User: How does a small helical protein grip a surface where aromatic and aliphatic side chains lie among charged ones? The target is a RiboL-PSP-HEPN domain-containing protein from Alphaproteobacteria, and the design is an 87-residue minibinder.

Target sequence: MPKKKSAKKSADRFLTNCKKIDAFVYEIKIKGLSDNHLSWAFEYAIVRLYRDFEKLILECLVAAINNDTTQLSQKKGFDFPKHLTDEVCQYIIVGEKYFDFRGRSGLISTLKSYLADDHYLVVSVKKPAYREALDQFIVLRNFAAHDSDQSKAACLKALGKARISSAGSYLKVNNRFQALSSKLQKLTCEIRDSAPY

Starting binder: DIDELFIRIKIAIDNTKDKEERQLLQMFSLVMKLVEKGLVSEDELQQFLDGLKKKAKDFPDIIQEFVKSFSKMVGEFFDDDDDDDDD

Here is the predicted structure of the unmutated complex.
Amino acid sequence: MPKKKSAKKSADRFLTNCKKIDAFVYEIKIKGLSDNHLSWAFEYAIVRLYRDFEKLILECLVAAINNDTTQLSQKKGFDFPKHLTDEVCQYIIVGEKYFDFRGRSGLISTLKSYLADDHYLVVSVKKPAYREALDQFIVLRNFAAHDSDQSKAACLKALGKARISSAGSYLKVNNRFQALSSKLQKLTCEIRDSAPY
Amino acid sequence: DIDELFIRIKIAIDNTKDKEERQLLQMFSLVMKLVEKGLVSEDELQQFLDGLKKKAKDFPDIIQEFVKSFSKMVGEFFDDDDDDDDD
């Protein structure tokens, strides 16, 4: 069968990548790096995890509409062809822009602009079990990547902290990175198990 | 000239006050872009054009004129893109 984006295959790829990132931070921890270098490694890890998650969401969204555009057509008020190639789906979702969602609420809003409220992607992402991880994961990545007063303030608010020196310094202690990675992996497994392909 | 049509569509989108009309023009612009980038098959293009024609029937003649101009510009993909409103 010709290859089309599959939520199951995209989920498996994300899970494999998570295991590679988890192994990376484990190896770094046991090497005895300086405290600053360890923090940098965790900042790299959260940035990679976020990139892989963005790709997962985009590919799942493409897979959700490429073989049945009924929900897309209802949401856009236009009679799309019933089947679309992955390239056309991606262009509809991203256009010539960069695919990005602004926080958990932005992620939900993006999914709802293409899919019904009861679609498994929308339902899975909205579950309270994943709220804290999604809120924290995104602000920690933004702080790690931008290191601005604005990103730091958003990070402090989401974490409920008065102070933070860096995203890496926060993530490297008490298995905080692993806890976030584990929650994203659980969400991804739910998506994989719910997806028809 | 497809570039001139893009300019006309952009101007129409910027100037329309009707949300539904703007959405239709934006969808038309999307279809034009997909054709320009070579992303659609002949069957997909015909289905997109059918959707545009169906939706455009509820709107002023200027919108229907955009659909006709686009169809002529991409040539005679489909012998069934005649419009009863030509009478």

Advisor: It has to cover nonpolar surface while leaving charged groups either a partner or access to water. Every structure and binding effect described here is computed, not measured.

In the starting model, the binder's second helix lays Met27 against target Phe78 and Phe80, and Leu30, Lys33, Leu34 and Lys37 around target Tyr91. Both lysines form salt bridges with target Glu96. From the third helix, Phe48 meets the target loop at Phe78, Phe80, Pro81 and Leu84. This design is the current lead until a variant outranks it.

User: Is alanine in place of binder Glu44 a predicted gain, loss or neutral change for binding?

Advisor: Neutral, so the current lead stays. Glu44, in the third helix, only grazes target Pro81, His83, Leu84 and Thr85, and alanine keeps a faint contact with Pro81. The glutamate seems to contribute little in this design.

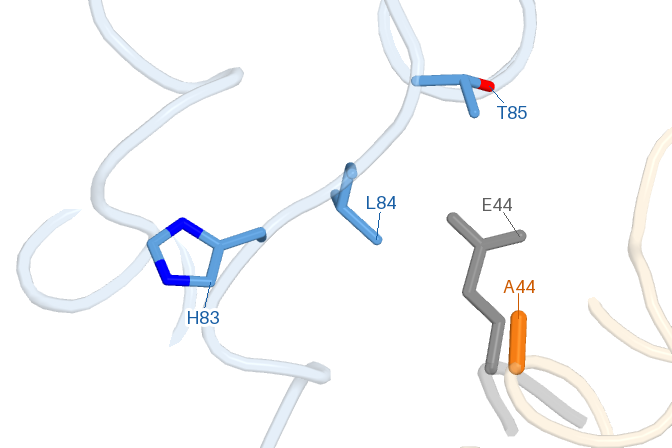
Alanine in place of binder Glu44, with the old side chain gray, the new one orange, and target His83, Leu84 and Thr85 blue. Throughout, dashed lines are the polar contacts of just the one model drawn; only those that persist from model to model count as bonds in the text.

User: Does arginine in place of binder Glu44 enhance predicted affinity?

Advisor: No, it diminishes it, and Glu44 stays. The variant has no reliably modelled pose, so its contacts are unknown. Since removing the acid is tolerated, the likelier trouble is what arginine adds: bulk and positive charge beside a target loop that contains Lys82.

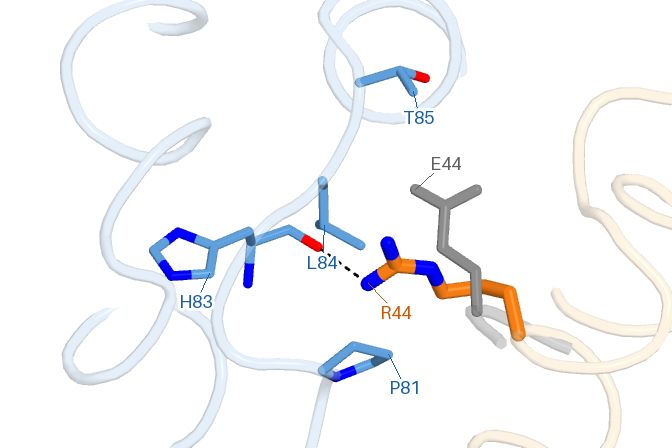
Arginine in place of binder Glu44, with target Pro81, His83, Leu84 and Thr85.

User: With threonine in place of Lys55, is the binder expected to keep, gain or lose binding?

Advisor: It is likely to keep it, and the current lead is unchanged. Lys55, in the third helix, hydrogen-bonds to the backbone of target Gly77, whereas threonine merely brushes Gly77, Phe78 and Asp79. The salt bridge from binder Lys33 to target Glu96 also disappears, suggesting that neither polar link is essential.

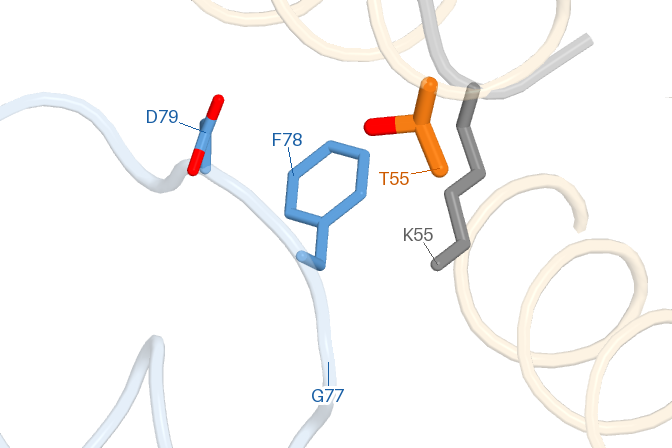
Threonine in place of binder Lys55, with target Gly77, Phe78 and Asp79.

User: Should glutamate in place of binder Lys55 be considered a downgrade?

Advisor: Yes, a predicted downgrade, so Lys55 remains. No dependable arrangement of the complex emerges. Threonine gives up the bond to target Gly77 without penalty, so repulsion between the new carboxylate and target Asp79 is a more plausible cause.

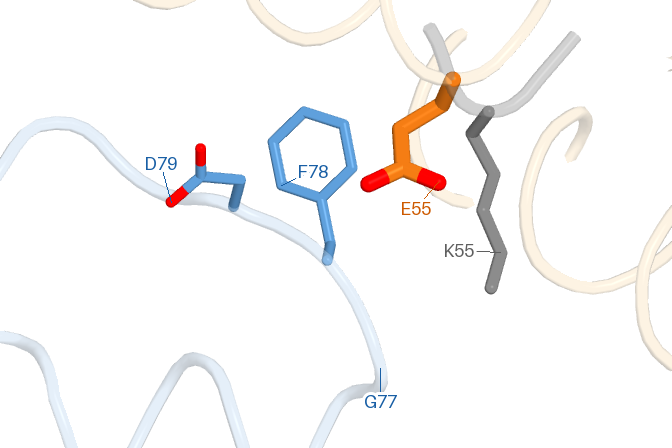
Glutamate in place of binder Lys55, with target Gly77, Phe78 and Asp79.

User: Label isoleucine in place of binder Leu39 as a gain, a loss or neutral.

Advisor: A predicted gain, and this variant becomes the current lead. Leu39, in the loop between the second and third helices, rests against target Tyr91. Isoleucine keeps that contact and also reaches target Glu87. The side chains are equal in size, so branching nearer the backbone probably gives a closer fit to this target helix.

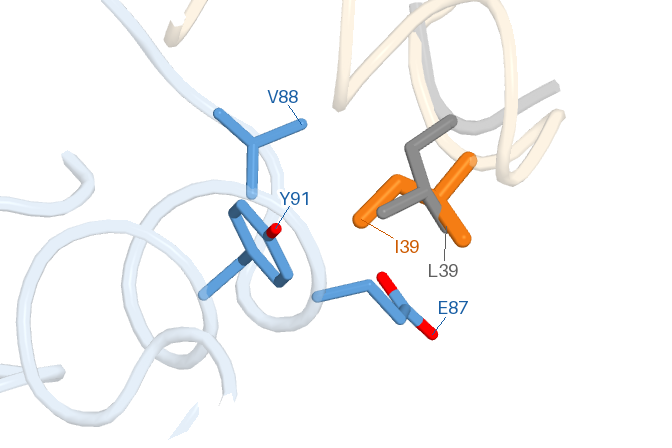
Isoleucine in place of binder Leu39, with target Glu87, Val88 and Tyr91.

User: Does asparagine in place of binder Asp87 improve affinity over the current lead?

Advisor: No, predicted affinity is comparable, and the mutation is not kept. This residue ends the binder's acidic tail and makes no lasting target contact in either form.

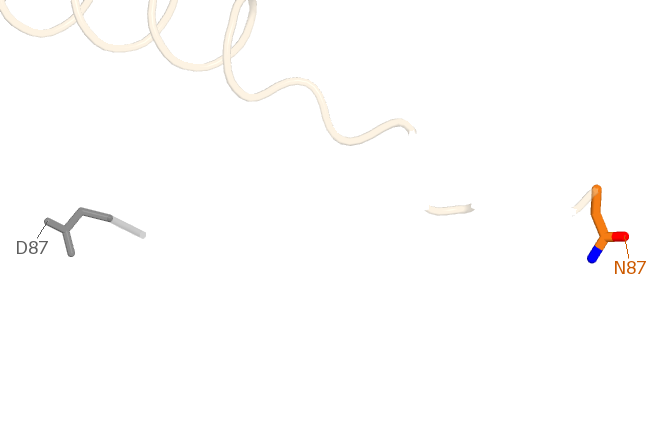
Asparagine in place of binder Asp87, with the old binder laid onto the new pose and no target residue close enough to draw.

User: What is expected of binding with valine in place of binder Leu49?

Advisor: It is predicted to hold steady, and Leu49 stays. Although it neighbours binder Phe48 in the third helix, neither leucine nor valine engages the target. Consecutive residues in a helix point in different directions.

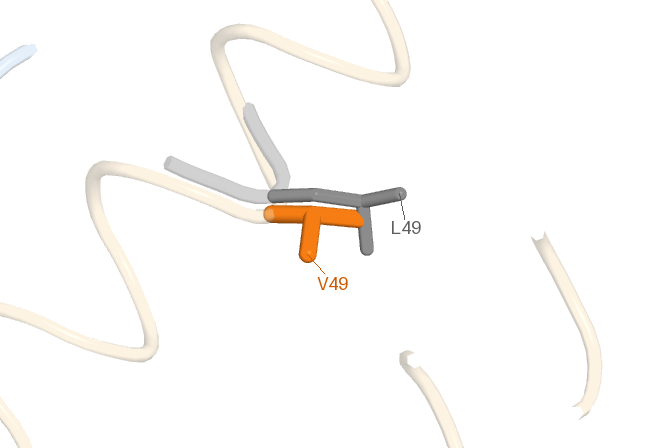
Valine in place of binder Leu49, with no target residue near enough to show.

User: Is it a downgrade to give the binder threonine in place of Ile9, arginine in place of Ser29 and arginine in place of Lys54?

Advisor: No, a predicted upgrade, and all three enter the current lead. Positions 9 and 29, in the first and second helices, have no steady target contact before or after. Lys54, in the third helix, pairs with target Asp79 in the starting model but only skims it in the Ile39 design. Arginine makes a salt bridge there. Its broad guanidinium group suits a carboxylate and may explain the gain, but no variant isolates it.

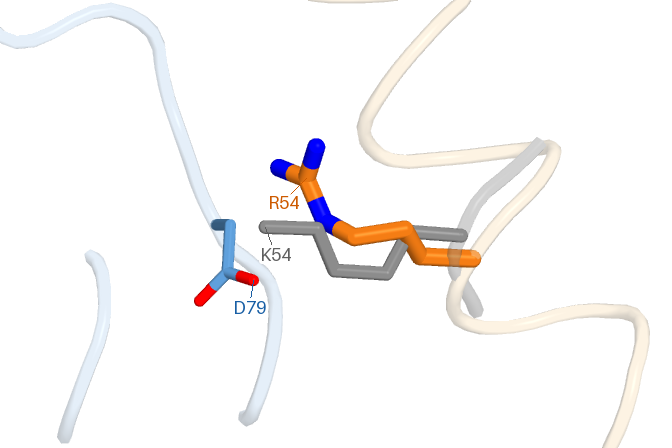
Arginine in place of binder Lys54, with target Asp79.

User: Gain, loss or neutral: asparagine in place of binder Met27, with arginine in place of Leu34?

Advisor: A large predicted loss, and neither is adopted. In the current lead, Met27 lies against target Phe78 and Phe80, and Leu34 against target Val88 and Tyr91. The variant cannot be placed with confidence. Burying an amide or a charge against these nonpolar surfaces is probably costly, though the blame cannot be divided between the mutations.

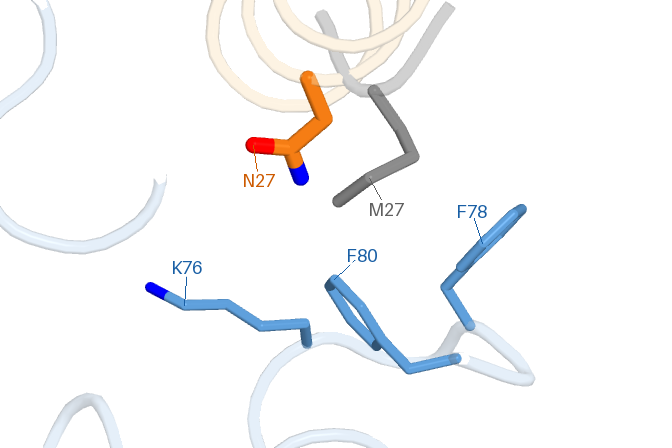
Asparagine in place of binder Met27, with the variant laid onto the earlier design's pose beside target Lys76, Phe78 and Phe80.

User: Is affinity enhanced by methionine in place of both Val40 and Gly51 in the binder?

Advisor: No, predicted affinity falls sharply, and the current lead stands. At loop position 40, either residue only grazes target Val88. In the third helix, Met51 presses against target Phe78 and Asp79, which glycine hardly reaches.

Other contacts shift too. Binder Glu44 gains contact with target Thr85 and Val88, while binder Phe48 loses Val88. Binder Lys55 leaves the target Gly77 backbone and takes over the Asp79 salt bridge from Arg54. Added bulk may be disturbing the fit, but either methionine could be responsible.

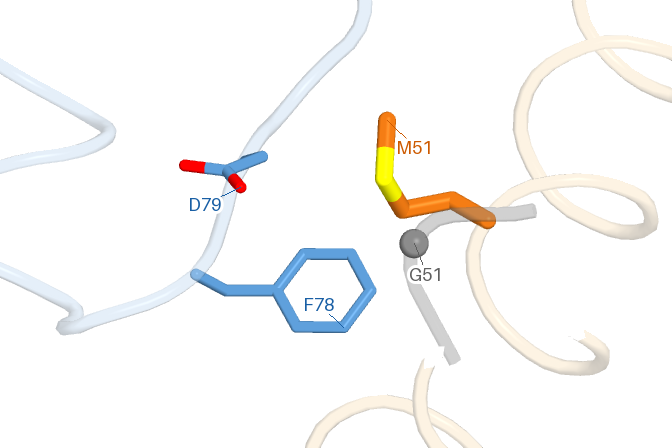
Methionine in place of binder Gly51, with target Phe78 and Asp79.

User: Is binding likely to be kept, gained or lost with glycine in place of binder Asp1?

Advisor: Kept, by prediction, and Asp1 stays. Neither residue at the binder's amino terminus holds on to the target. Binder Glu44 picks up contact with target Thr85, without evident benefit.

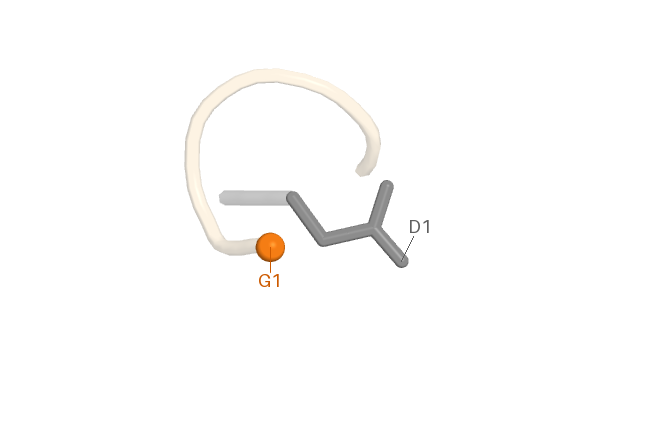
Glycine in place of binder Asp1, with no target residue within drawing range.

User: Does tryptophan in place of binder Met27, together with valine in place of Glu44, count as a downgrade?

Advisor: No, it is computed to be a lateral move, and neither is carried forward. Tryptophan keeps methionine's contacts with target Phe78 and Phe80 and adds Lys76. In the current lead, Glu44 now sits against target Leu84 and hydrogen-bonds to the backbone and side chain of Thr85; valine trades these for target Pro81. Binder Leu30 gains target Ile92, while binder Ile39 loses Tyr91. Gains and losses may cancel, or each may matter little.

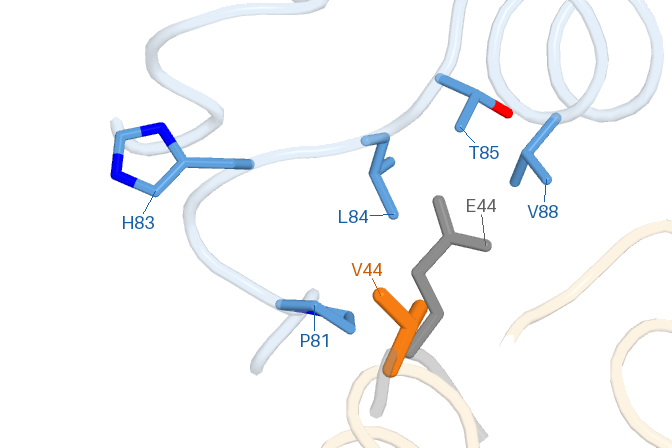
Valine in place of binder Glu44, with target Pro81, His83, Leu84, Thr85 and Val88.

User: How is tyrosine in place of binder Lys33 labelled: gain, loss or neutral?

Advisor: A large predicted loss, so Lys33 stays. Both side chains lean on target Tyr91 from the second helix, and the contacts do not explain the difference.

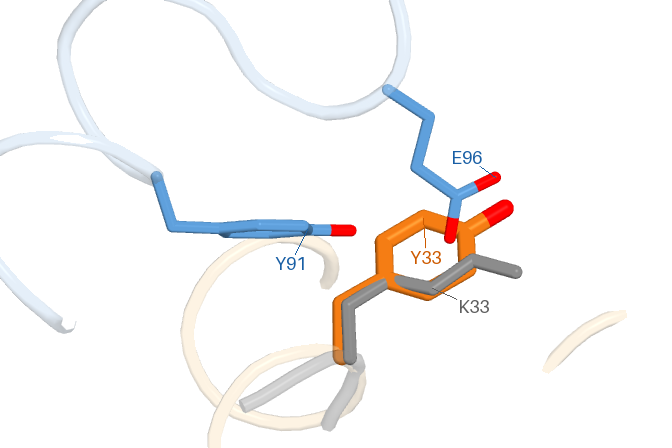
Tyrosine in place of binder Lys33, with target Tyr91 and Glu96.

User: Does the binder show higher affinity with alanine in place of Gly51 and proline in place of Asp81?

Advisor: Yes, predicted affinity is enhanced, and both join the current lead. Ala51 settles against target Phe78 and Asp79, where glycine makes only glancing contact. A methyl group may fill a small gap without the crowding suspected for methionine, and alanine also favors a helix more than glycine does. Binder position 81, in the tail, has no stable target contact either way, but a contribution from proline cannot be excluded.

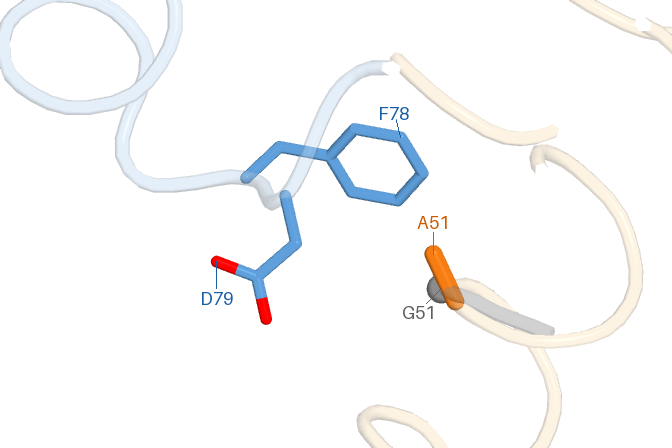
Alanine in place of binder Gly51, with target Phe78 and Asp79.

User: Should the binder keep, gain or lose binding with serine in place of Asp86?

Advisor: It is expected to keep it, and the current lead does not change. Neither residue has a persistent partner on the target. As at binder position 87, removing one charge from the tail's end appears unimportant.

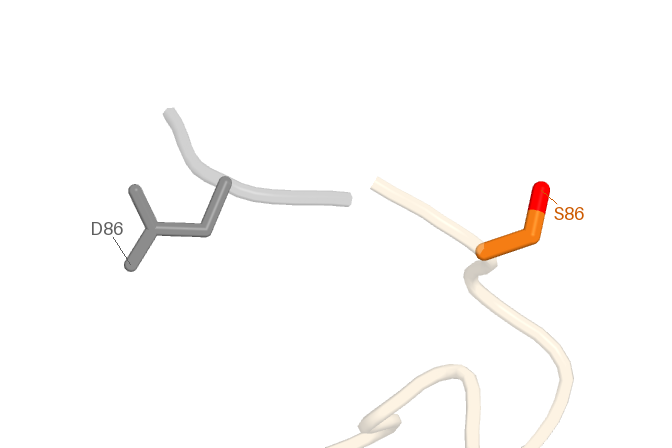
Serine in place of binder Asp86, with the old binder laid onto the new pose and no target residue close enough to appear.

User: Is the binder a step down with glutamine in place of Met27, tryptophan in place of Leu30 and arginine in place of Gln47?

Advisor: Yes, a large predicted step down, and all three are dropped. In the current lead, Met27 covers target Phe78 and Phe80, Leu30 meets target Tyr91, and Gln47, in the third helix, rests on target Pro81. The variant yields no trustworthy pose. A polar residue at position 27 is again a suspect, but tryptophan's bulk or arginine's charge could matter as much.

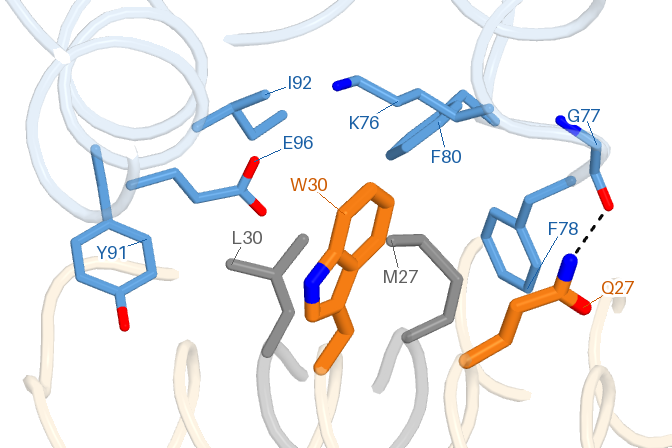
Glutamine in place of binder Met27 and tryptophan in place of Leu30, with target residues including Phe78, Phe80, Tyr91 and Ile92.

User: Is isoleucine in place of binder Met27 a gain, a loss or neutral?

Advisor: A predicted gain, making this variant the current lead. Isoleucine retains target Phe78 but gives up Phe80. Binder Leu24 now also meets Phe78, while binder Lys55 loses its hydrogen bond to the target Gly77 backbone. The shorter, less flexible side chain may let the second helix close more snugly around Phe78.

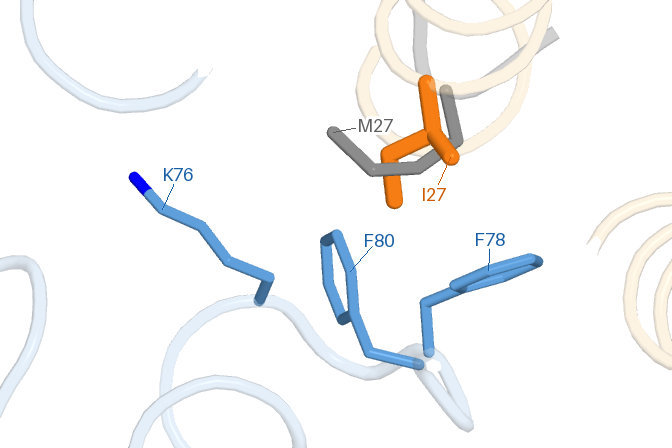
Isoleucine in place of binder Met27, with target Lys76, Phe78 and Phe80.

User: Which design is best overall?

Advisor: The current lead, which is predicted to bind far better than the starting design and has a confidently modelled interface. Its new residues are Thr9, Ile27, Arg29, Ile39, Ala51, Arg54 and Pro81.

Final binder: DIDELFIRTKIAIDNTKDKEERQLLQIFRLVMKLVEKGIVSEDELQQFLDALKRKAKDFPDIIQEFVKSFSKMVGEFFDDPDDDDDD

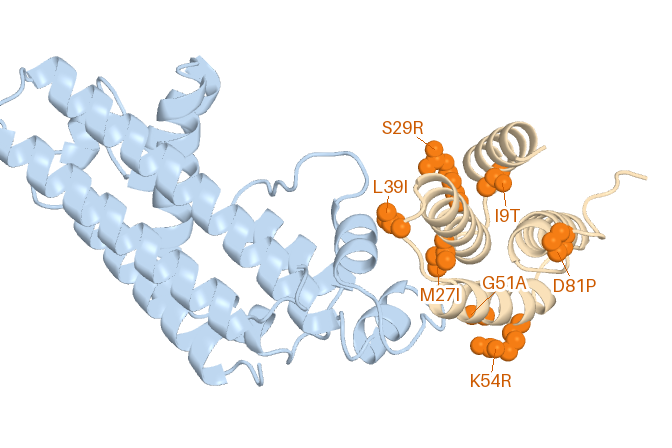
The whole final complex, with the target pale blue, the binder pale orange and the side chains that differ from the start as orange spheres.

User: What does this target want from a binder?

Advisor: The predictions favor closely fitted nonpolar side chains over two patches. Binder Leu24, Ile27, Phe48, Ala51 and Leu52 surround target Phe78, with Phe48 extending to Phe80, Pro81, Leu84 and Val88. On the target helix, binder Leu30, Lys33, Leu34 and Ile39 cover Tyr91, and Leu34 and Val40 meet Val88. Isoleucine at binder positions 27 and 39 has the clearest support, since each is a predicted gain alone. Ala51 and Arg54 are favored only alongside other mutations, and the Arg54 salt bridge is not among the final contacts.

Polar residues complete the interface: binder Lys37 pairs with target Glu96, Glu44 hydrogen-bonds to the target Thr85 backbone, and Gln47 lies on target Pro81. The changes at the binder's very ends make little difference.

The predictions disfavor arginine at binder position 44, glutamate at 55 and especially tyrosine at 33. With less certainty about the individual mutations, they also argue against polar or charged residues at 27 and 34, methionines at 40 and 51, and the combination of glutamine at 27, tryptophan at 30 and arginine at 47.